The binder covered a patch of large ribosomal subunit protein uL6 where a strand and its flanking loops lie beside a helix. This surface mixes hydrophobic side chains with acidic ones on the helix and an arginine just beyond it.

Target sequence: MSRIGYKVIELPAGVEVSQAGEVVTVKGPKGTLTRNIASDITMTVEGNEVKFTRPSDDYKMKALHGTTRANVNNMVEGVTKGFTKNLQLVGVGYRAQLQGKKLVLSVGYSHPVEFATPENLTVEVPDNTHINISGIGKQAVGDFAAEVRAVRSPEPYKGKGIRYVDEYVRRKEGKTGK

Starting minibinder, 67 residues: SESQLEQLERILARMREAAERVRSGSISRDEARPIYVQALSDFRGSGEISEELLAYARRMLRRYLSQ

Co-folded model of the target and the binder:
């Protein structure tokens, strides 16, 4: 048995996993997520344990099997702990604020940049230089955070821009002879 | 759906227009970035958008941001 076969998903208390056709539903304290999974991959729920099997051991099936488990595991984590991405604005005069359901960024352009906050996410601005994005969908949190960061990505010399708080920003110190 | 495709076409036209303004020198690449991102944000907020169309719009955003 490969090591992947040992990786049962153990459901925390209050989490339910079910399947109807190709649609997997994960319900927990923080909400409910649904996702289609590939029909080739079999999901089995027994008590509080979720297992995944593949029909063959070829490269494609191994990849699909691992991805399917990871996606469902992320749904379990999402409906229990949730996911968060924290952004920091670096630069003189760079500010963020919430105006109702609208995220407003002042980051050096002639006009503020405004985002409607997605209904499935919680966006907080605890001070003018930090943005906290949270939700139960890992991809939804990540995608929105990436879109906000894309407005003014960190520049390589002083790191000015919008960055993830825990981001490693590659800094250029200048090349020899520059 | 047809309505989602029409909304997508409008947002892509906004991106293309901004890219043309960069090419002509009317605005800088920096000034175009928020225009591209805003277009995607408006598309996402316009209603129930299929996952496939959203993924396509996001790919187009990445292309424009990399230019």
């Amino acid at each position: 048995m490969s090591r992947i076969g040992y990786k049962v998903i153990e459901l925390p208390a209050g989490v339910e996993v079910s399947q109807a056709g190709e649609v997997v539903t994960v319900k927990g304290p923080k909400g409910t997520l649904t996702r289609n999974i590939a029909s080739d991959i079999t999901m089995t729920v027994e008590g509080n344990e979720v297992k995944f099997t593949r029909p063959s051991d070829d490269y494609k099936m191994k990849a699909l099997h691992g991805t399917t488990r990871a996606n469902v595991n992320n749904m379990v984590e999402g409906v229990t702990k949730g996911f968060t991405k924290n952004l920091q604005l670096v630069g003189v005069g760079y500010r963020a604020q919430l105006q109702g359901k609208k995220l407003v960024l002042s980051v050096g352009y002639s006009h503020p940049v405004e985002f409607a906050t997605p209904e499935n996410l919680t966006v907080e601005v605890p001070d003018n230089t930090h943005i906290n994005i949270s939700g139960i969908g890992k991809q939804a949190v990540g995608d929105f955070a990436a879109e906000v960061r894309a407005v003014r990505s960190p520049e390589p010399y002083k790191g000015k821009g919008i960055r993830y708080v825990d981001e490693y920003v590659r800094r250029k110190e200048g090349k020899t002879g520059k | 759906s047809e309505s989602q495709l029409e909304q997508l076409e409008r947002i892509l036209a906004r991106m293309r227009e901004a890219a043309e303004r960069v090419r002509s020198g009317s605005i800088s690449r920096d000034e175009a970035r928020p225009i591209y991102v805003q277009a995607l944000s408006d598309f996402r907020g316009s209603g129930e958008i299929s996952e496939e169309l959203l993924a396509y719009a996001r790919r187009m955003l990445r292309r424009y941001l990399s230019q």

Binder helix 2 made most of the initial contacts. Its P34, V37 and S41 rested along a stretch that included target Y109, V113, F115, A150 and V151, while its R33 and Q38 hydrogen-bonded to the target backbone. Binder D30, R44 and R58 formed salt bridges with target R152, E147 and D143, respectively.

All structures and binding effects here were computed rather than measured, so treat them as plausible estimates. Each mutant was built on and compared with the template, meaning the best design up to that point.

## Mutant 1: R33K+V37K

R33K+V37K ranked far lower than the starting design. Binder R33 had hydrogen-bonded to target S153 and the A150 backbone, and V37 had nestled among target F115, E147, A150 and V151. The mutant could not be placed reliably. Burying a lysine in that largely nonpolar site was a plausible cost, but the two changes were not separated.

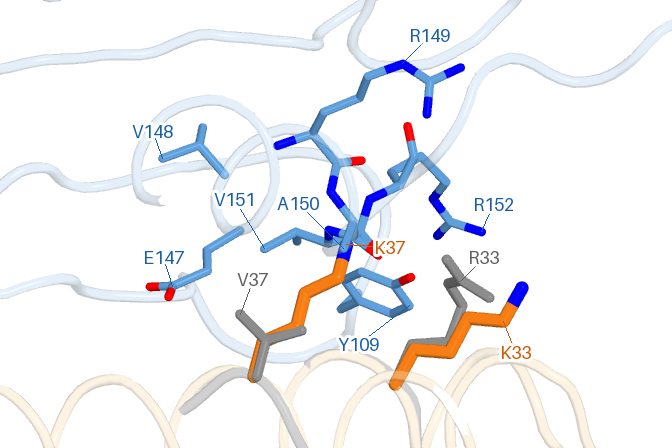
R33K+V37K overlaid on the template's pose near target E147, A150 and V151, with old side chains in gray, new ones in orange and target residues in blue. Each close-up shows one of several predicted models, with close polar atoms joined by dashes; some don't hold up in repeat predictions, and the text doesn't count them.

## Mutant 2: Q38T

Q38T was predicted to improve binding and entered the template. This helix 2 position traded a hydrogen bond to the backbone of target E114 for packing against F115, suggesting that threonine's compact, branched side chain suited the aromatic ring. Binder R44 also took over from R58 in packing against target D143.

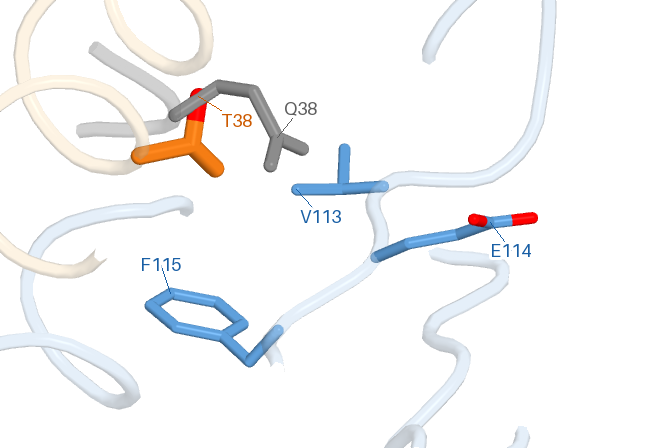
Q38T beside target V113, E114 and F115.

## Mutant 3: R33M

With R33M, predicted affinity decreased sharply. Methionine lay against target V151, but its side chain could not donate arginine's hydrogen bond to the A150 backbone. Hydrophobic contact was apparently a poor substitute.

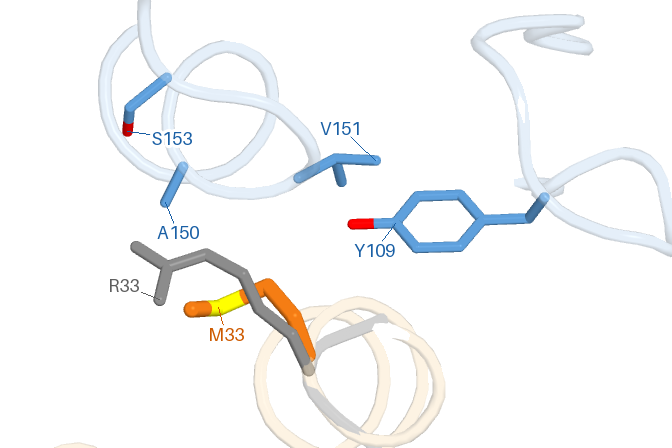
R33M near target A150, V151 and S153.

## Mutant 4: R44L

The modelled interface deteriorated badly with R44L. This helix 2 arginine had leaned on target D143 and formed a salt bridge with E147, and no dependable binding mode emerged without it. A short, nonpolar leucine probably offered these acids little.

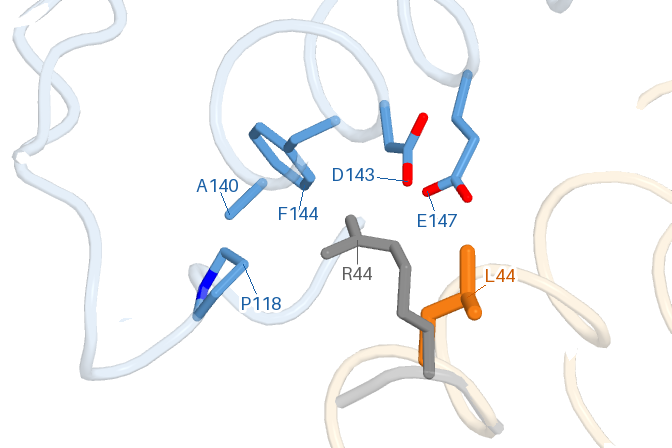
R44L overlaid on the template's pose near target D143, F144 and E147.

## Mutant 5: D30M+R33Y

D30M+R33Y was predicted to weaken binding greatly. It replaced the binder's partners for target R152 and the A150 backbone together, leaving the docking uncertain. Given R33M, losing the arginine might have been enough, though neither change was tested alone.

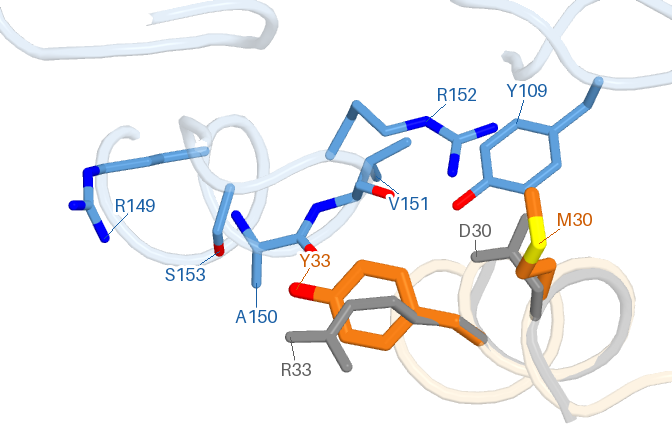
D30M+R33Y overlaid on the template's pose near target Y109, A150 and R152.

## Mutant 6: V37W

V37W ranked far below the template. Valine had fitted between target F115, E147, A150 and V151, whereas tryptophan yielded no convincing complex. Both are hydrophobic, so the bulky indole ring was the likely problem.

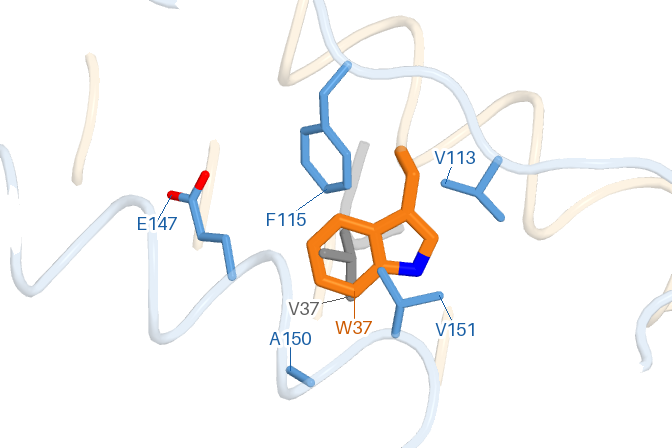
V37W among target F115, E147, A150 and V151.

## Mutant 7: E31R+R33G

Predicted affinity fell steeply with E31R+R33G. Binder E31 had only grazed target Y109, while R33 had held the A150 backbone. The mutant's position on the target was unresolved. Glycine removed the hydrogen-bonding side chain and may have loosened helix 2, but the charge reversal could also have contributed.

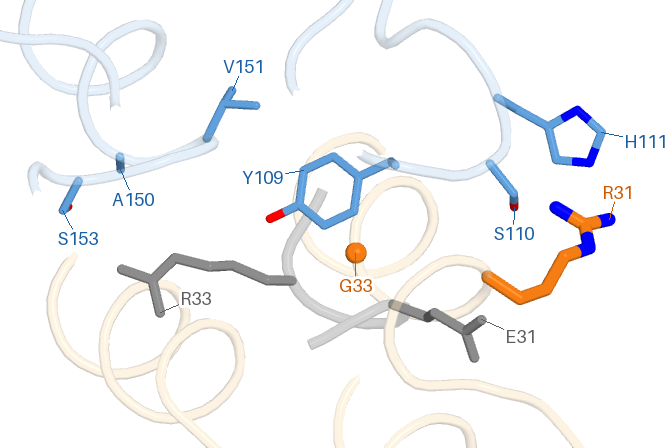
E31R+R33G near target Y109, S110 and A150.

## Mutant 8: S41A+L54E

S41A+L54E was predicted to impair binding. Alanine kept the contact with target F115 but lost serine's hydrogen bond to E147. On helix 3, where L54 had made no lasting target contact, glutamate brought negative charge close to target D143. Either the missing hydroxyl or the repulsion could explain the result.

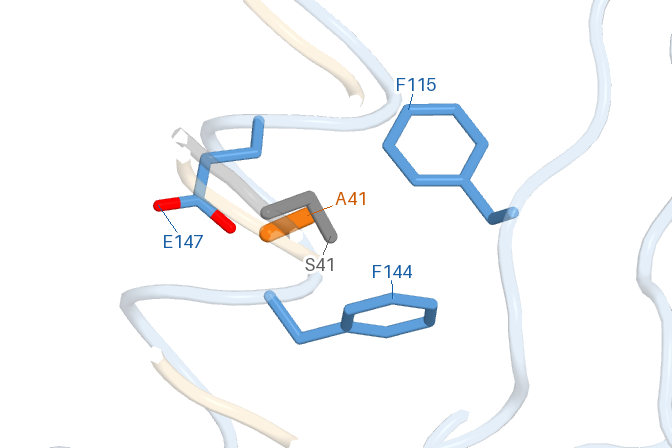
S41A beside target F115, F144 and E147.

## Mutant 9: V37A+E51D

V37A+E51D ranked lower than the template. Alanine still touched target F115 and E147 but no longer reached A150 and V151. Binder position 51, on helix 3, went from brushing target Q139 to a salt bridge with target R35. Binder D30, R33 and P34 also gained contacts with target Y109, S153 and V151, respectively. An underfilled site around position 37 may have outweighed these gains, although E51D could share the blame.

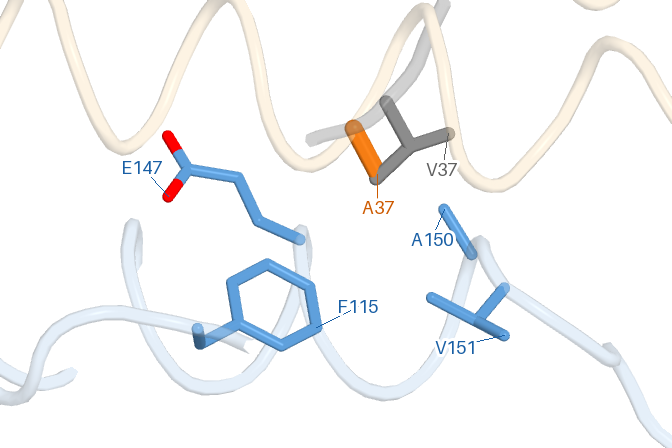
V37A among target F115, E147, A150 and V151.

## Mutant 10: L40E+R58N

L40E+R58N caused a large deterioration in the modelled interface, with no trustworthy placement of the binder. L40 on helix 2 had rested against target E147, and R58 on helix 3 had paired with D143. Adding an acid and removing a base presumably made this face a poor match for the target's acidic helix.

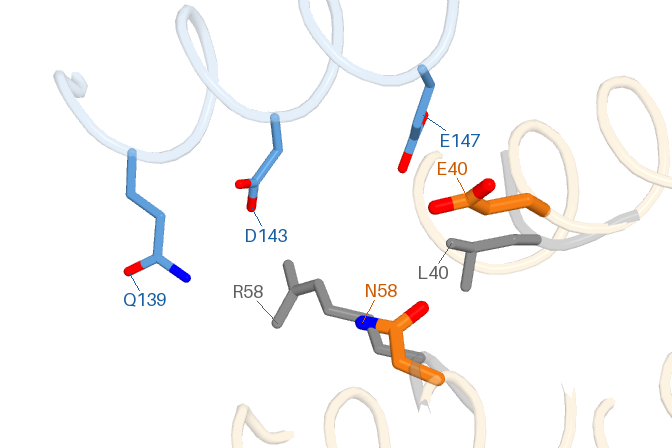
L40E+R58N overlaid on the template's pose near target Q139, D143 and E147.

## Mutant 11: D30P

D30P left predicted affinity about unchanged and was not kept. The salt bridge to target R152 gave way to a hydrogen bond from the binder backbone to target Y109, and packing against target D143 passed from binder R44 back to R58. The salt bridge therefore seemed replaceable, and proline is often tolerated near the start of a helix.

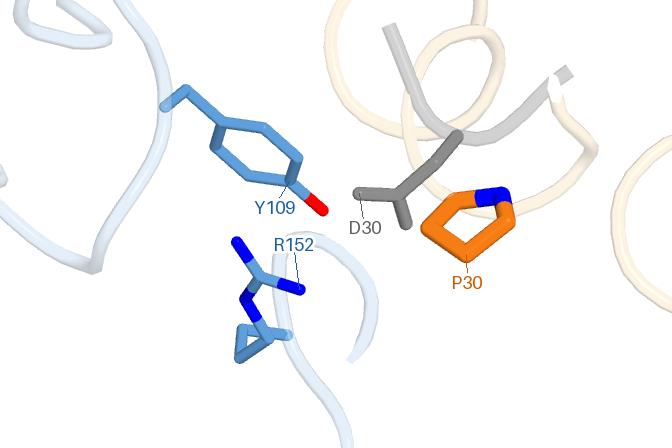
D30P near target Y109 and R152.

## Mutant 12: S50E+R62E

S50E+R62E ranked higher and became the template. Neither binder position, 50 in a loop or 62 on helix 3, made steady contact with the target before or after, so the contacts did not explain the gain. An effect on overall charge or helix stability was possible.

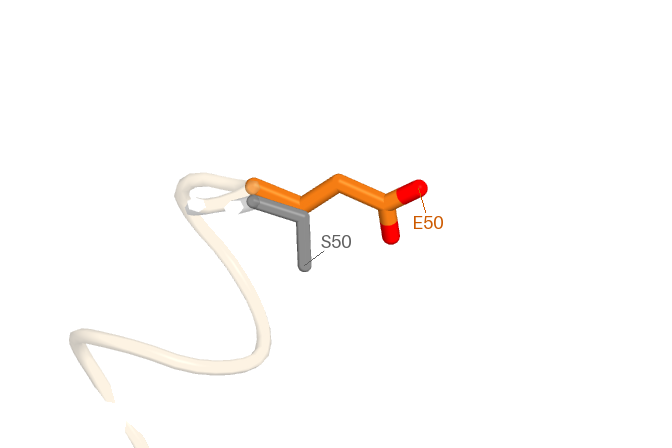
S50E on the binder, with no target residue close enough to draw.

## Mutant 13: S28P

S28P was predicted to strengthen binding and was carried forward. This loop position had no stable target contact as either residue. However, binder E31 now packed against target Y109 and hydrogen-bonded to the backbone and side chain of S110, while binder L40 lost its packing on target E147. Proline may have stiffened the loop and repositioned the start of helix 2.

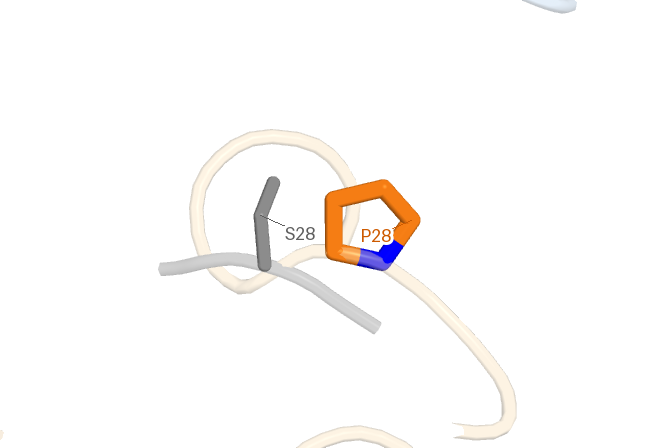
S28P on the binder, with no target residue near enough to show.

## Mutant 14: G45R

Predicted affinity decreased with G45R. Unlike glycine, arginine reached from helix 2 to target A116 and P118. Meanwhile, binder R44 left target F144 and took over the D143 salt bridge from binder R58. The added contact apparently did not repay that rearrangement.

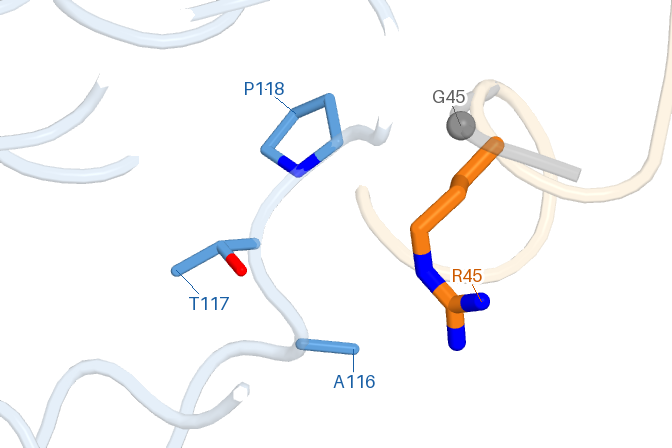
G45R beside target A116, T117 and P118.

## Mutant 15: D30E+G45R

D30E+G45R ranked below the template. Glutamate preserved the salt bridge to target R152, and the new arginine touched target A116. Binder R44 again displaced R58 as the partner of target D143, this time losing its packing on both F144 and E147. The longer acid evidently did not rescue G45R.

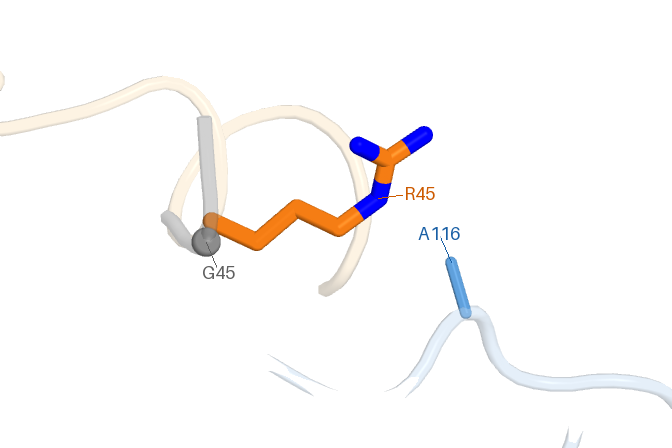
G45R beside target A116.

## Mutant 16: R44Q

R44Q was predicted to impair binding severely. Arginine had lain across target D143, F144 and E147 with a salt bridge to E147, and the mutant had no reliable docked arrangement. Since polar glutamine fared poorly just as leucine had, the site probably needed arginine's charge, its reach, or both.

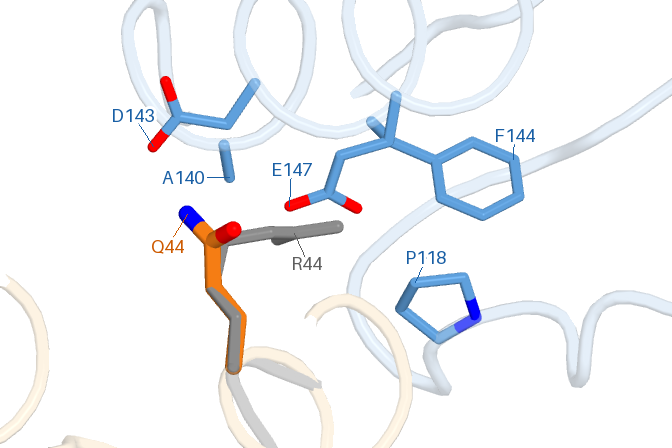
R44Q overlaid on the template's pose near target D143, F144 and E147.

## Mutant 17: R33A

With R33A, the modelled interface deteriorated greatly. Arginine had bonded to the target A150 backbone and packed against V151, whereas alanine only skimmed those residues and Y109. Binder L40 regained target E147, but binder S41 lost its hold on that residue and E31 its packing on target S110. This suggested that R33 helped seat the whole helix.

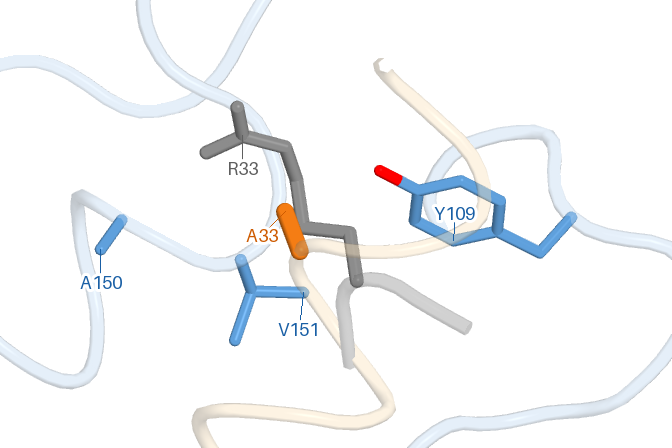
R33A near target Y109, A150 and V151.

## The final design and what the target favors

The best design was mutant 13, carrying S28P+Q38T+S50E+R62E. It ranked far higher than the start, and its interface was predicted with confidence.

Final sequence: SESQLEQLERILARMREAAERVRSGSIPRDEARPIYVTALSDFRGSGEIEEELLAYARRMLERYLSQ

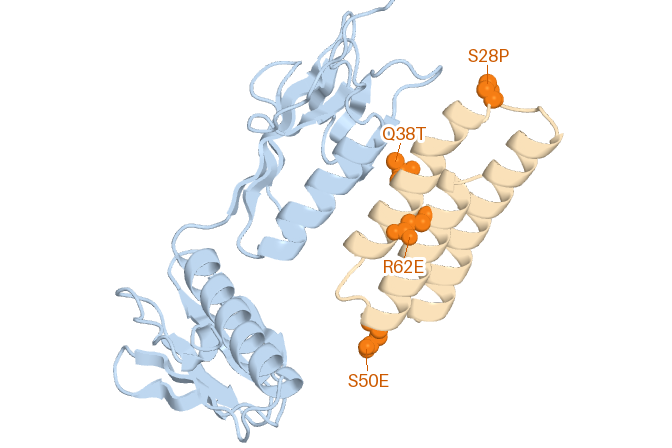
The final complex, with the target in pale blue, the binder in pale orange and side chains that differ from the start as orange spheres.

The predictions favored a binder helix held by two arginines, R33 at the target A150 backbone and R44 across target D143, F144 and E147. Between them, they favored compact side chains: P34 against target Y109 and V113, valine at 37 in the mostly hydrophobic center, threonine at 38 on target F115, and probably serine at 41 for its hydrogen bond to target E147. At the edges, binder E31 engaged target Y109 and S110, and binder R58 paired with target D143, while position 30 was more forgiving. Away from the interface, proline at 28 and the glutamate pair at 50 and 62 were preferred.

The predictions argued against replacing R33 or R44, putting a bulky ring at 37, or adding arginine at 45. Less certainly, because those changes came in pairs, they also disfavored a charged or smaller residue at 37 and acids at 40 or 54, facing the target's acidic helix.